# Side-chain edits in a minibinder against a Sellimonas acetyltransferase

The surface that this binder covers is a stretch of β-sheet bordered by a helix and several loops, where aromatic and aliphatic side chains lie beside a cluster of acidic ones. It belongs to ribosomal protein S18-alanine N-acetyltransferase from Sellimonas. The 77-residue minibinder meets it with its second and third helices.

Target, possibly one domain of the protein: MIVRRAREEDAAYIAELEKEIFSDAWSEEGILESMTKGNAWIYVAHAEENSRLLAYVIFYPVLDEGEIARIACAEKARRQGVSSRILQVLEKESAEKGIWLWHLDVRESNEGARAFYIRHGFVQDGIRKAYYDHPREDAVLMTRKLETLSAVHGKNQQI

Starting binder: SEKEKLEKLKEELERKAKEIMEEFESKGGKDKEKYTKKIKSLYREYREKMPSQLSPSSREKMLFVLTDVFKKAEKLL

Predicted starting complex, target first:
């Protein structure tokens, strides 16, 4: 399994997975713009070189924190540790860049995703009423603190 | 409209961030910790103000606006 930064040519394949997984899918154009102008960190996972995408993450760094805007895995690749491996790669890059806190929002009804995040050190930190649509649903806000030596001693001392 | 709401939030956010950074610069770039805290507080304020019923494309755009504004502030700090 290979985990790497997404290239521009990956945007179409990410958009295909979005449509397969989410009713509120992100567009190819939006993904590409996030990658080039929005300063998103996008990682993809493949089984082997030149194979189909198994999973991806869309992450927005903001100061010394970051937003996991999307993390998804193809149905046939689930339960194989693919999403966990992507989070490990993202954690390494986050630590290197001084990011000490991750945020995400997840549908309240998405028990599997919430359990996955809890296993990866996220805690519930709030609720956003009626945040999602199609169907309308509350979001659970979750956060995870990361260990970063330089971020802990540098930027985080300013809180 | 939803588009108008997003534009108003963007303009308000950009104005507030600019005010914080102009104060920082007027003080000679001193007290980085104070101004980093002000910028982080502004980020949290606008993350809470994000409209609760945005379409997927509007949520994507709001995340883009947030990161763009605070990336610019980070370069100055």
């Amino acid at each position: 399994m290979i985990v790497r930064r997404a290239r521009e040519e990956d945007a179409a394949y990410i958009a295909e997975l979005e449509k397969e997984i989410f009713s509120d899918a992100w567009s190819e154009e939006g993904i590409l713009e996030s990658m080039t102008k929005g300063n998103a960190w996008i990682y993809v996972a493949h089984a082997e070189e030149n194979s189909r995408l198994l999973a991806y993450v869309i992450f927005y760094p903001v100061l010394d924190e970051g937003e996991i805007a999307r993390i998804a895995c193809a149905e046939k690749a689930r339960r194989q540790g693919v999403s966990s491996r992507i989070l490990q790669v993202l954690e390494k890059e986050s630590a290197e860049k001084g990011i000490w806190l991750w945020h995400l929002d997840v549908r309240e009804s998405n028990e599997g995703a919430r359990a996955f995040y809890i296993r990866h050190g996220f805690v519930q930190d709030g609720i956003r009423k009626a945040y999602y649509d199609h169907p309308r649903e509350d979001a659970v806000l979750m956060t995870r603190k990361l260990e970063t030596l330089s971020a802990v001693h540098g930027k985080n001392q300013q809180i | 409209s939803e588009k108008e709401k997003l534009e108003k939030l963007k303009e308000e956010l950009e104005r507030k961030a600019k005010e914080i950074m102009e104060e920082f610069e007027s003080k000679g770039g001193k007290d980085k910790e104070k101004y980093t805290k002000k910028i982080k507080s502004l980020y949290r304020e606008y993350r809470e103000k994000m409209p609760s019923q945005l379409s997927p494309s509007s949520r994507e755009k709001m995340l883009f606006v947030l990161t763009d504004v605070f990336k610019k502030a980070e370069k100055l700090l």

However reasonable they look, all structures and binding effects here are computed, not measured. Each candidate is made from the running best, initially the starting binder, and compared with it. Edits carry forward only where stated.

1. Glu60Gln removes the charge from a binder residue in helix 3 that rests against target Trp26. The edit is expected to make little difference. Glutamine lies against the same ring, which suggests that this contact does not need the charge.

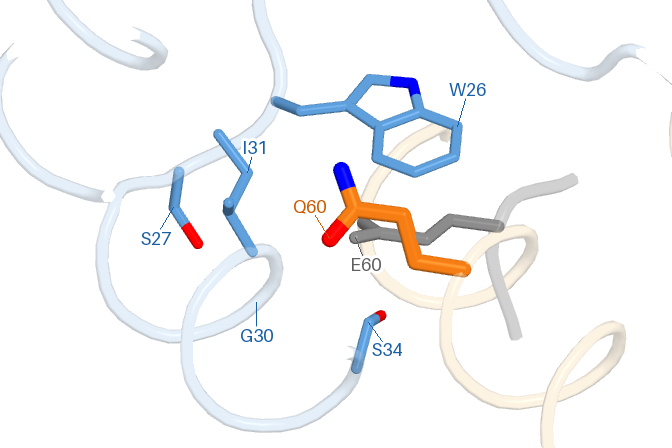
Glu60Gln near target Trp26, Gly30 and Ile31, with the old side chain gray, the new one orange and target residues blue. These views use one predicted model apiece and draw its polar contacts as dashes; the text counts only contacts that most of the models share.

2. Glu33His alters a position in binder helix 2 that has no lasting contact with the target. It is expected to hurt greatly. The candidate cannot be placed on the target with confidence, so no contacts are available to explain the loss.

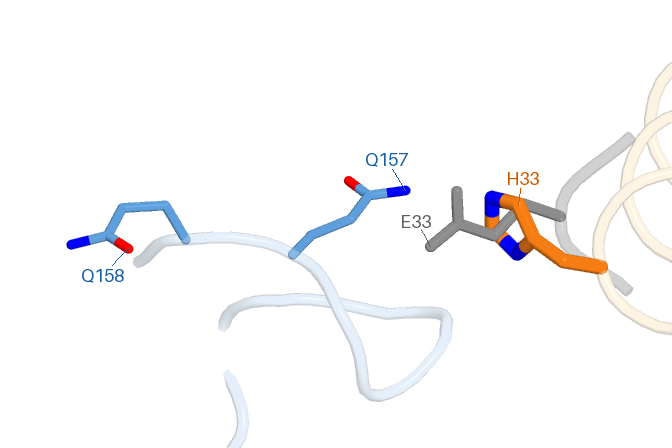
Glu33His with target Gln157 and Gln158.

3. Pro56Ala replaces a proline that meets target Asp24 from the start of binder helix 3. This edit is expected to help, and the candidate becomes the running best. Alanine still touches Asp24, while binder Phe64 gains contact with target Ser34 and a backbone hydrogen bond to target Asn39. A smaller residue may let the helix settle more favorably.

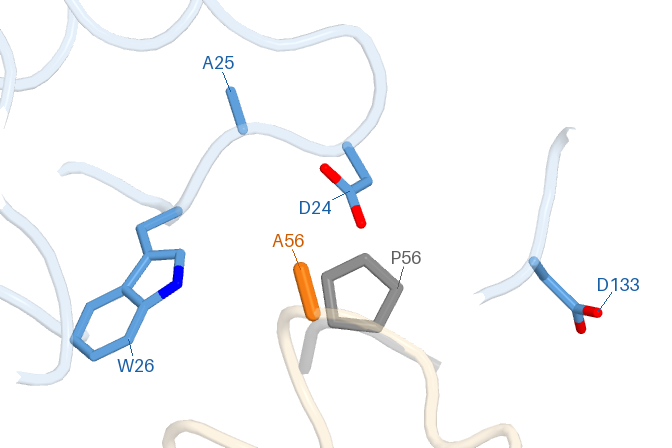
Pro56Ala beside target Asp24, Ala25 and Trp26.

4. Glu33Met puts a hydrophobic side chain in place of the binder glutamate that has no steady target partner. The change is expected to hurt. Methionine finds no partner either, and although binder Arg47 gains a salt bridge to target Asp105, the contacts leave the result unexplained.

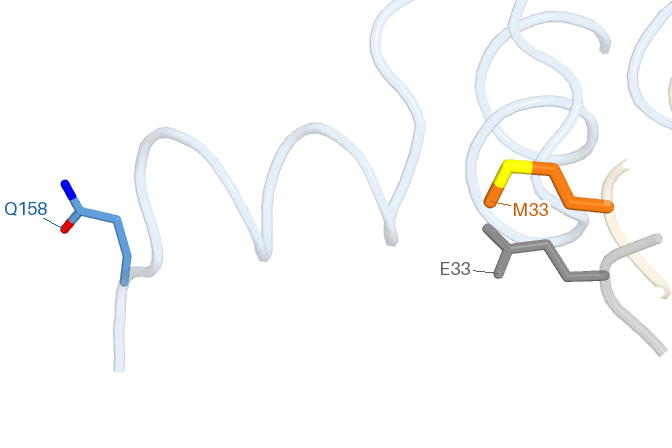
Glu33Met with target Gln158.

5. Arg47Lys changes a residue in binder helix 2 that forms a salt bridge with target Glu67, touches target His103 and lies near the like charge of target Arg128. The expected effect is neutral. Lysine keeps only the contact and salt bridge with Glu67, probably the essential part of this position's work.

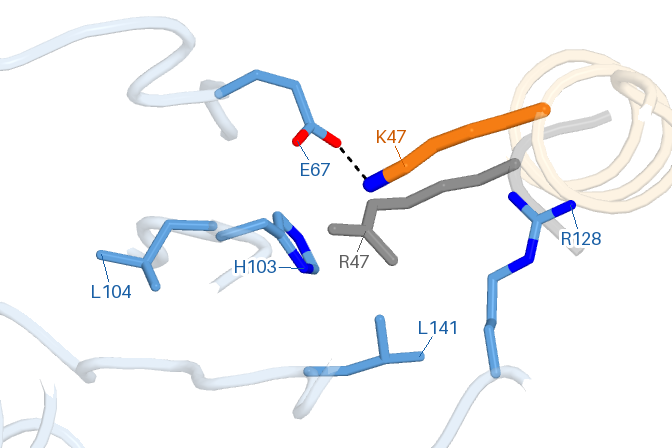
Arg47Lys among target Glu67, His103 and Arg128.

6. Arg44Lys shortens a binder side chain that pairs with target Glu65. It is expected neither to help nor to hurt. Lysine makes no persistent contact, so this salt bridge appears dispensable.

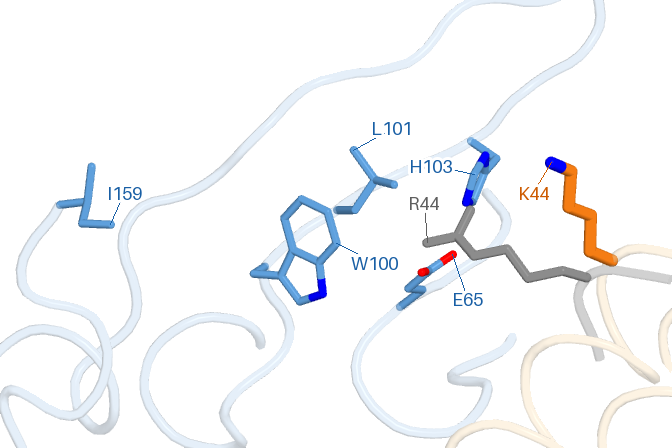
Arg44Lys near target Glu65, Trp100 and His103.

7. Leu63Ile moves the branch point of a side chain in binder helix 3 that sits against target Tyr60. This is expected to hurt. Isoleucine touches both Tyr60 and target Trp26, but neighboring binder Phe64 loses its contact with target Ser34 and its hydrogen bond to target Asn39. Branching close to the backbone may disturb how the helix sits.

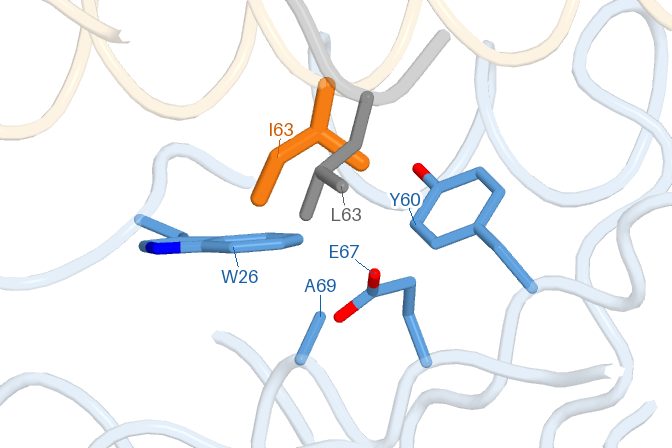
Binder Leu63Ile with target Trp26, Tyr60 and Ala69.

8. Arg47His substitutes a ring for the binder arginine paired with target Glu67. The edit is expected to hurt. Histidine forms hydrogen bonds to target Glu67 and Arg128, but no salt bridge. Since lysine is tolerated and the shorter, largely neutral histidine is not, the position seems to need a positive charge with reach.

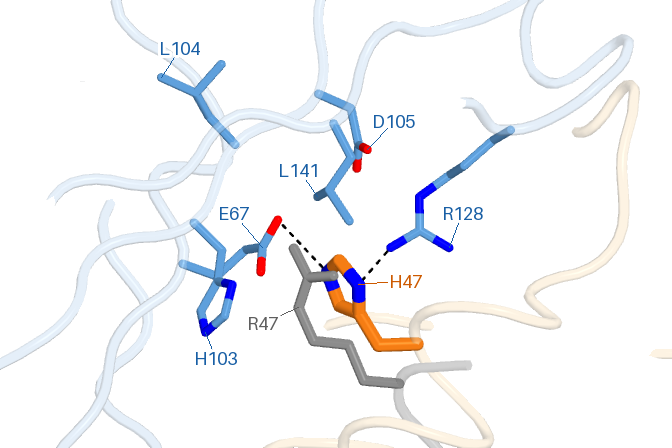
Arg47His among target Glu67, His103, Asp105 and Arg128.

9. Ala56Val enlarges the binder residue next to target Asp24. The added bulk is expected to hurt. Valine also reaches target Trp26, yet binder Glu60 loses a hydrogen bond to the backbone of target Ile31, and binder Phe64 parts from target Asn39. Like proline, valine may fit less easily than alanine at this end of the helix.

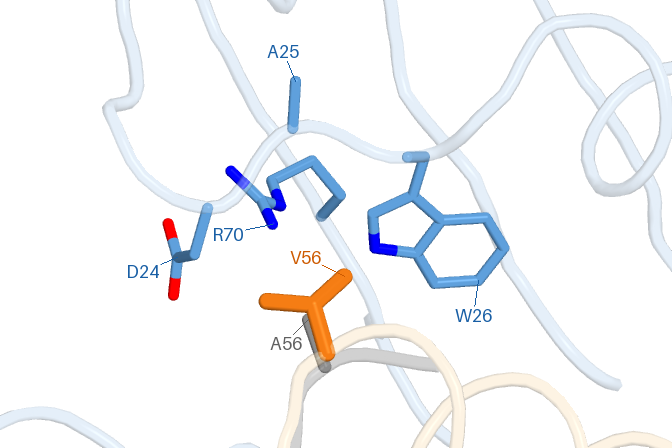
Ala56Val beside target Asp24, Ala25 and Trp26.

10. Glu33Lys reverses the charge of a binder residue without stable target contacts. No appreciable change is expected. Lysine likewise stays free of the target. With glutamate and lysine both outranking methionine and histidine, a charged, helix-friendly residue of either sign may simply suit the binder's own surface.

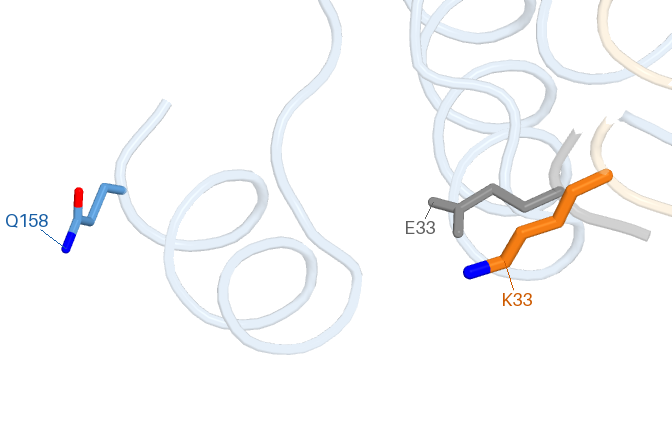
Glu33Lys with target Gln158.

11. Pro51Met replaces a proline near the end of binder helix 2 that only grazes target Tyr131. It is expected to help greatly and joins Pro56Ala in the running best. Methionine lies against Tyr131, binder Ala56 trades its contact with target Asp24 for a backbone-to-backbone hydrogen bond with that tyrosine, and binder Glu48 pairs with target Arg128. A flexible nonpolar chain suits an aromatic neighbor, and it probably anchors the binder on this loop.

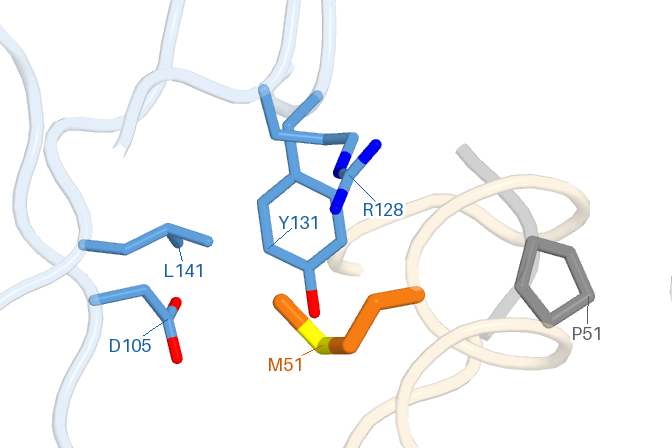
Pro51Met near target Arg128, Tyr131 and Leu141, with the old binder laid onto the new pose.

12. Thr67Tyr alters a residue in binder helix 3 that hydrogen-bonds to target Asn39 and touches target Tyr60 and Val62. The edit is expected to hurt badly. Tyrosine adds contacts with target Gly38 and Pro61, but its hydrogen bond goes to the Gly38 backbone instead of Asn39, and binder Phe64 and Lys71 each lose a hydrogen bond. The ring may be too large for the site, gaining contacts at its neighbors' expense.

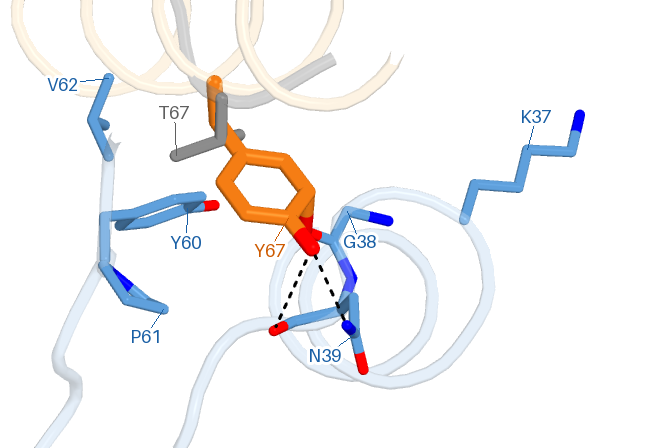
Thr67Tyr among target Gly38, Asn39, Tyr60 and Val62.

13. Leu66Pro changes a residue in the middle of binder helix 3 that lightly brushes target Val62. It is expected to hurt severely. Proline has no steady target contact, and binder Phe64 loses its hold on target Asn39. Lacking a backbone amide hydrogen, proline probably distorts the helix.

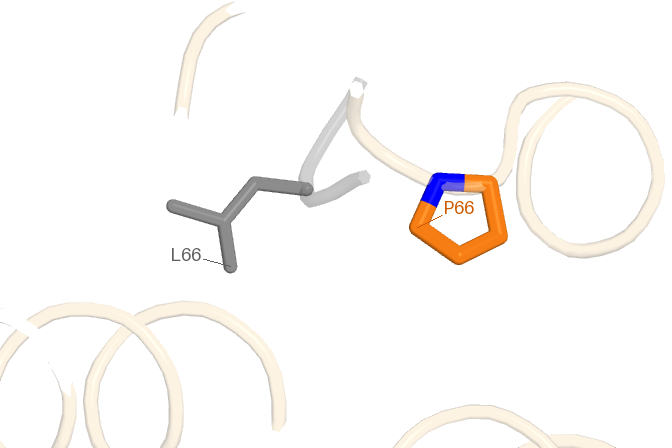
Leu66Pro, with the old binder laid onto the new pose and no target residue near enough to draw.

14. Ile39Leu and Asp68Ser come together: binder Ile39 rests on target Leu63, and binder Asp68 scarcely reaches target Asn39. The pair is expected to help, and both edits enter the running best. The new leucine only skims target Leu63, whereas serine hydrogen-bonds to Asn39. That bond is a plausible source of the gain, though neither edit is tested alone.

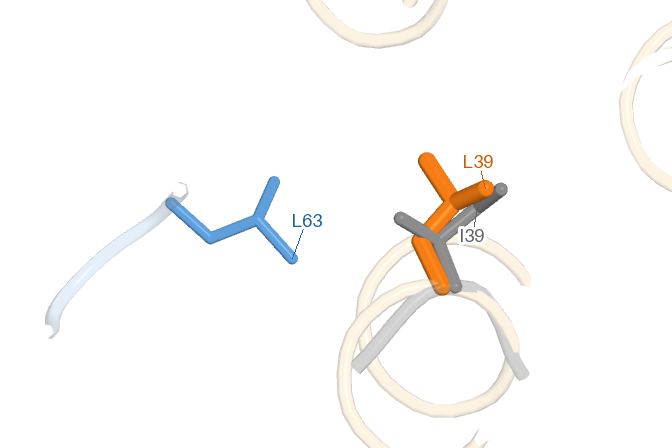
Binder Ile39Leu beside target Leu63.

15. Leu39Ala and Phe70Thr shrink two binder residues, the first in slight contact with target Leu63 and the second lying against target Val62 and Leu63. Together they are expected to hurt. The new residues keep the same partners, while binder Tyr43 loses contact with target Glu65. Less hydrophobic bulk may weaken this patch or the binder's core, but the two effects cannot be separated.

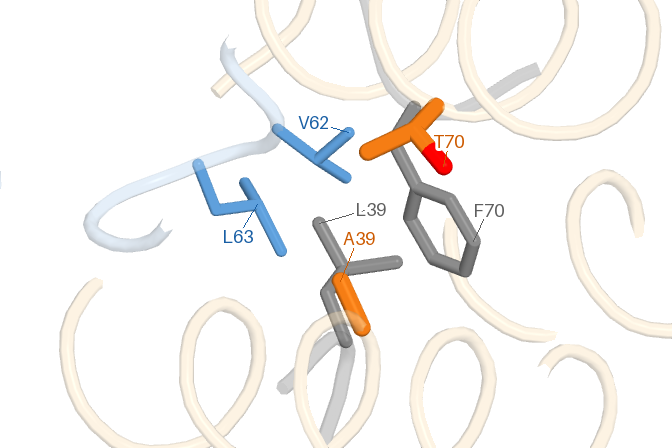
Phe70Thr and Leu39Ala with target Val62 and Leu63.

16. Leu54Arg and Glu74Arg replace a binder loop leucine that grazes target Tyr131 and a helix 3 glutamate that touches target Leu63. The combination is expected to hurt. Binder Arg54 has no steady partner, Arg74 adds a hydrogen bond to the backbone of target Leu63, and the binder shifts. Lost helix 2 contacts with target Glu65 and His103 may account for the cost, with either edit possibly responsible.

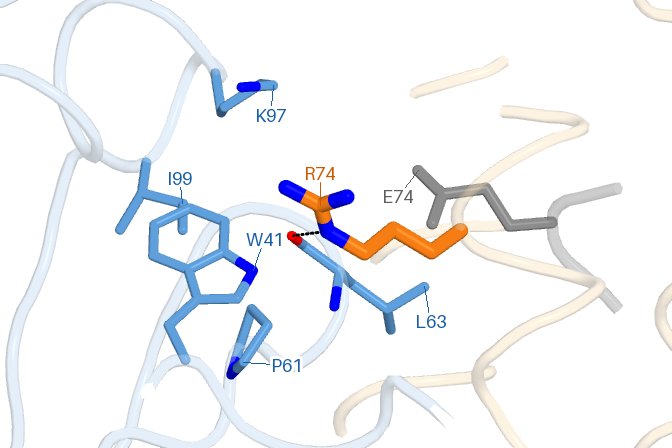
Glu74Arg near target Trp41, Leu63 and Lys97.

17. Ser52Asn and Ser55Leu change two binder serines with marginal contacts, the first with target Arg128 and the second with target Tyr131 and Asp133. Binding is expected to stay about the same. Asparagine hydrogen-bonds to Arg128 and leucine settles against Tyr131, so added contacts here do not necessarily improve a design.

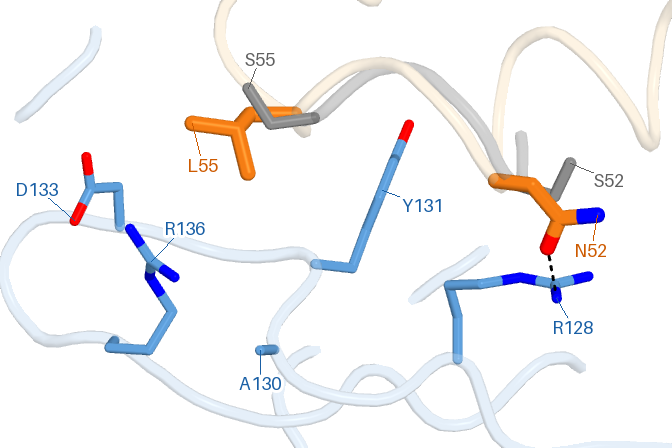
Ser55Leu and Ser52Asn near target Arg128, Tyr131 and Asp133.

18. Lys40Tyr and Ala56Leu affect both interface helices. Binder Lys40 touches target Leu63 and forms a salt bridge with target Asp64, while binder Ala56 sits against target Tyr131 and Tyr132. These edits are expected to hurt greatly. Both new residues keep their neighbors, but the salt bridge and the backbone hydrogen bond to Tyr131 disappear. Either loss could matter, and the result is consistent with a preference for a small residue at binder position 56.

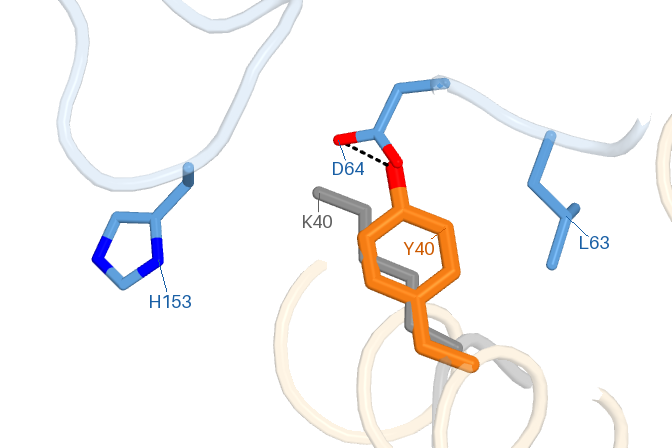
Lys40Tyr beside target Leu63 and Asp64.

The best design overall is candidate 14, which carries Ile39Leu, Pro51Met, Pro56Ala and Asp68Ser. It is predicted to bind far better than the starting binder, and its interface is modelled with confidence.

Final binder: SEKEKLEKLKEELERKAKEIMEEFESKGGKDKEKYTKKLKSLYREYREKMMSQLSASSREKMLFVLTSVFKKAEKLL

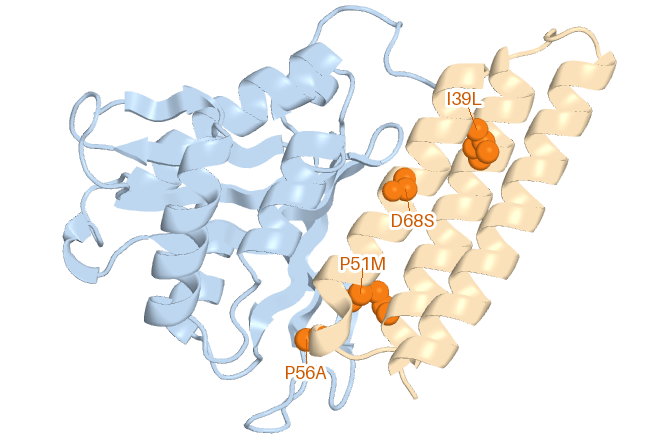
The final complex, with the target pale blue, the binder pale orange and side chains that differ from the start as orange spheres.

Against this target, the predictions favor a helix 2 that brings long, positive side chains to the acidic cluster. Binder position 47 takes arginine or lysine opposite target Glu67, and binder Lys40 pairs with target Asp64, although its contribution is not isolated. The salt bridge from binder Arg44 seems optional. At the target's Tyr131 loop, the favored binder residues are methionine at 51 and a small alanine at 56, whose backbone bonds to the loop.

Along binder helix 3, the predictions favor Leu63 and a compact Thr67 over target Tyr60, with binder Phe70 covering target Val62 and Leu63. Binder Thr67, Ser68 and the backbone of Phe64 all hydrogen-bond to target Asn39, and several poorer candidates lose the Phe64 bond. The binder choices to avoid are proline in the middle of this helix, β-branching at 56 or 63, a large ring at 67, histidine at 47, and shrinking 39 and 70 together. Even binder position 33, with no steady target contact, is predicted to do best when charged.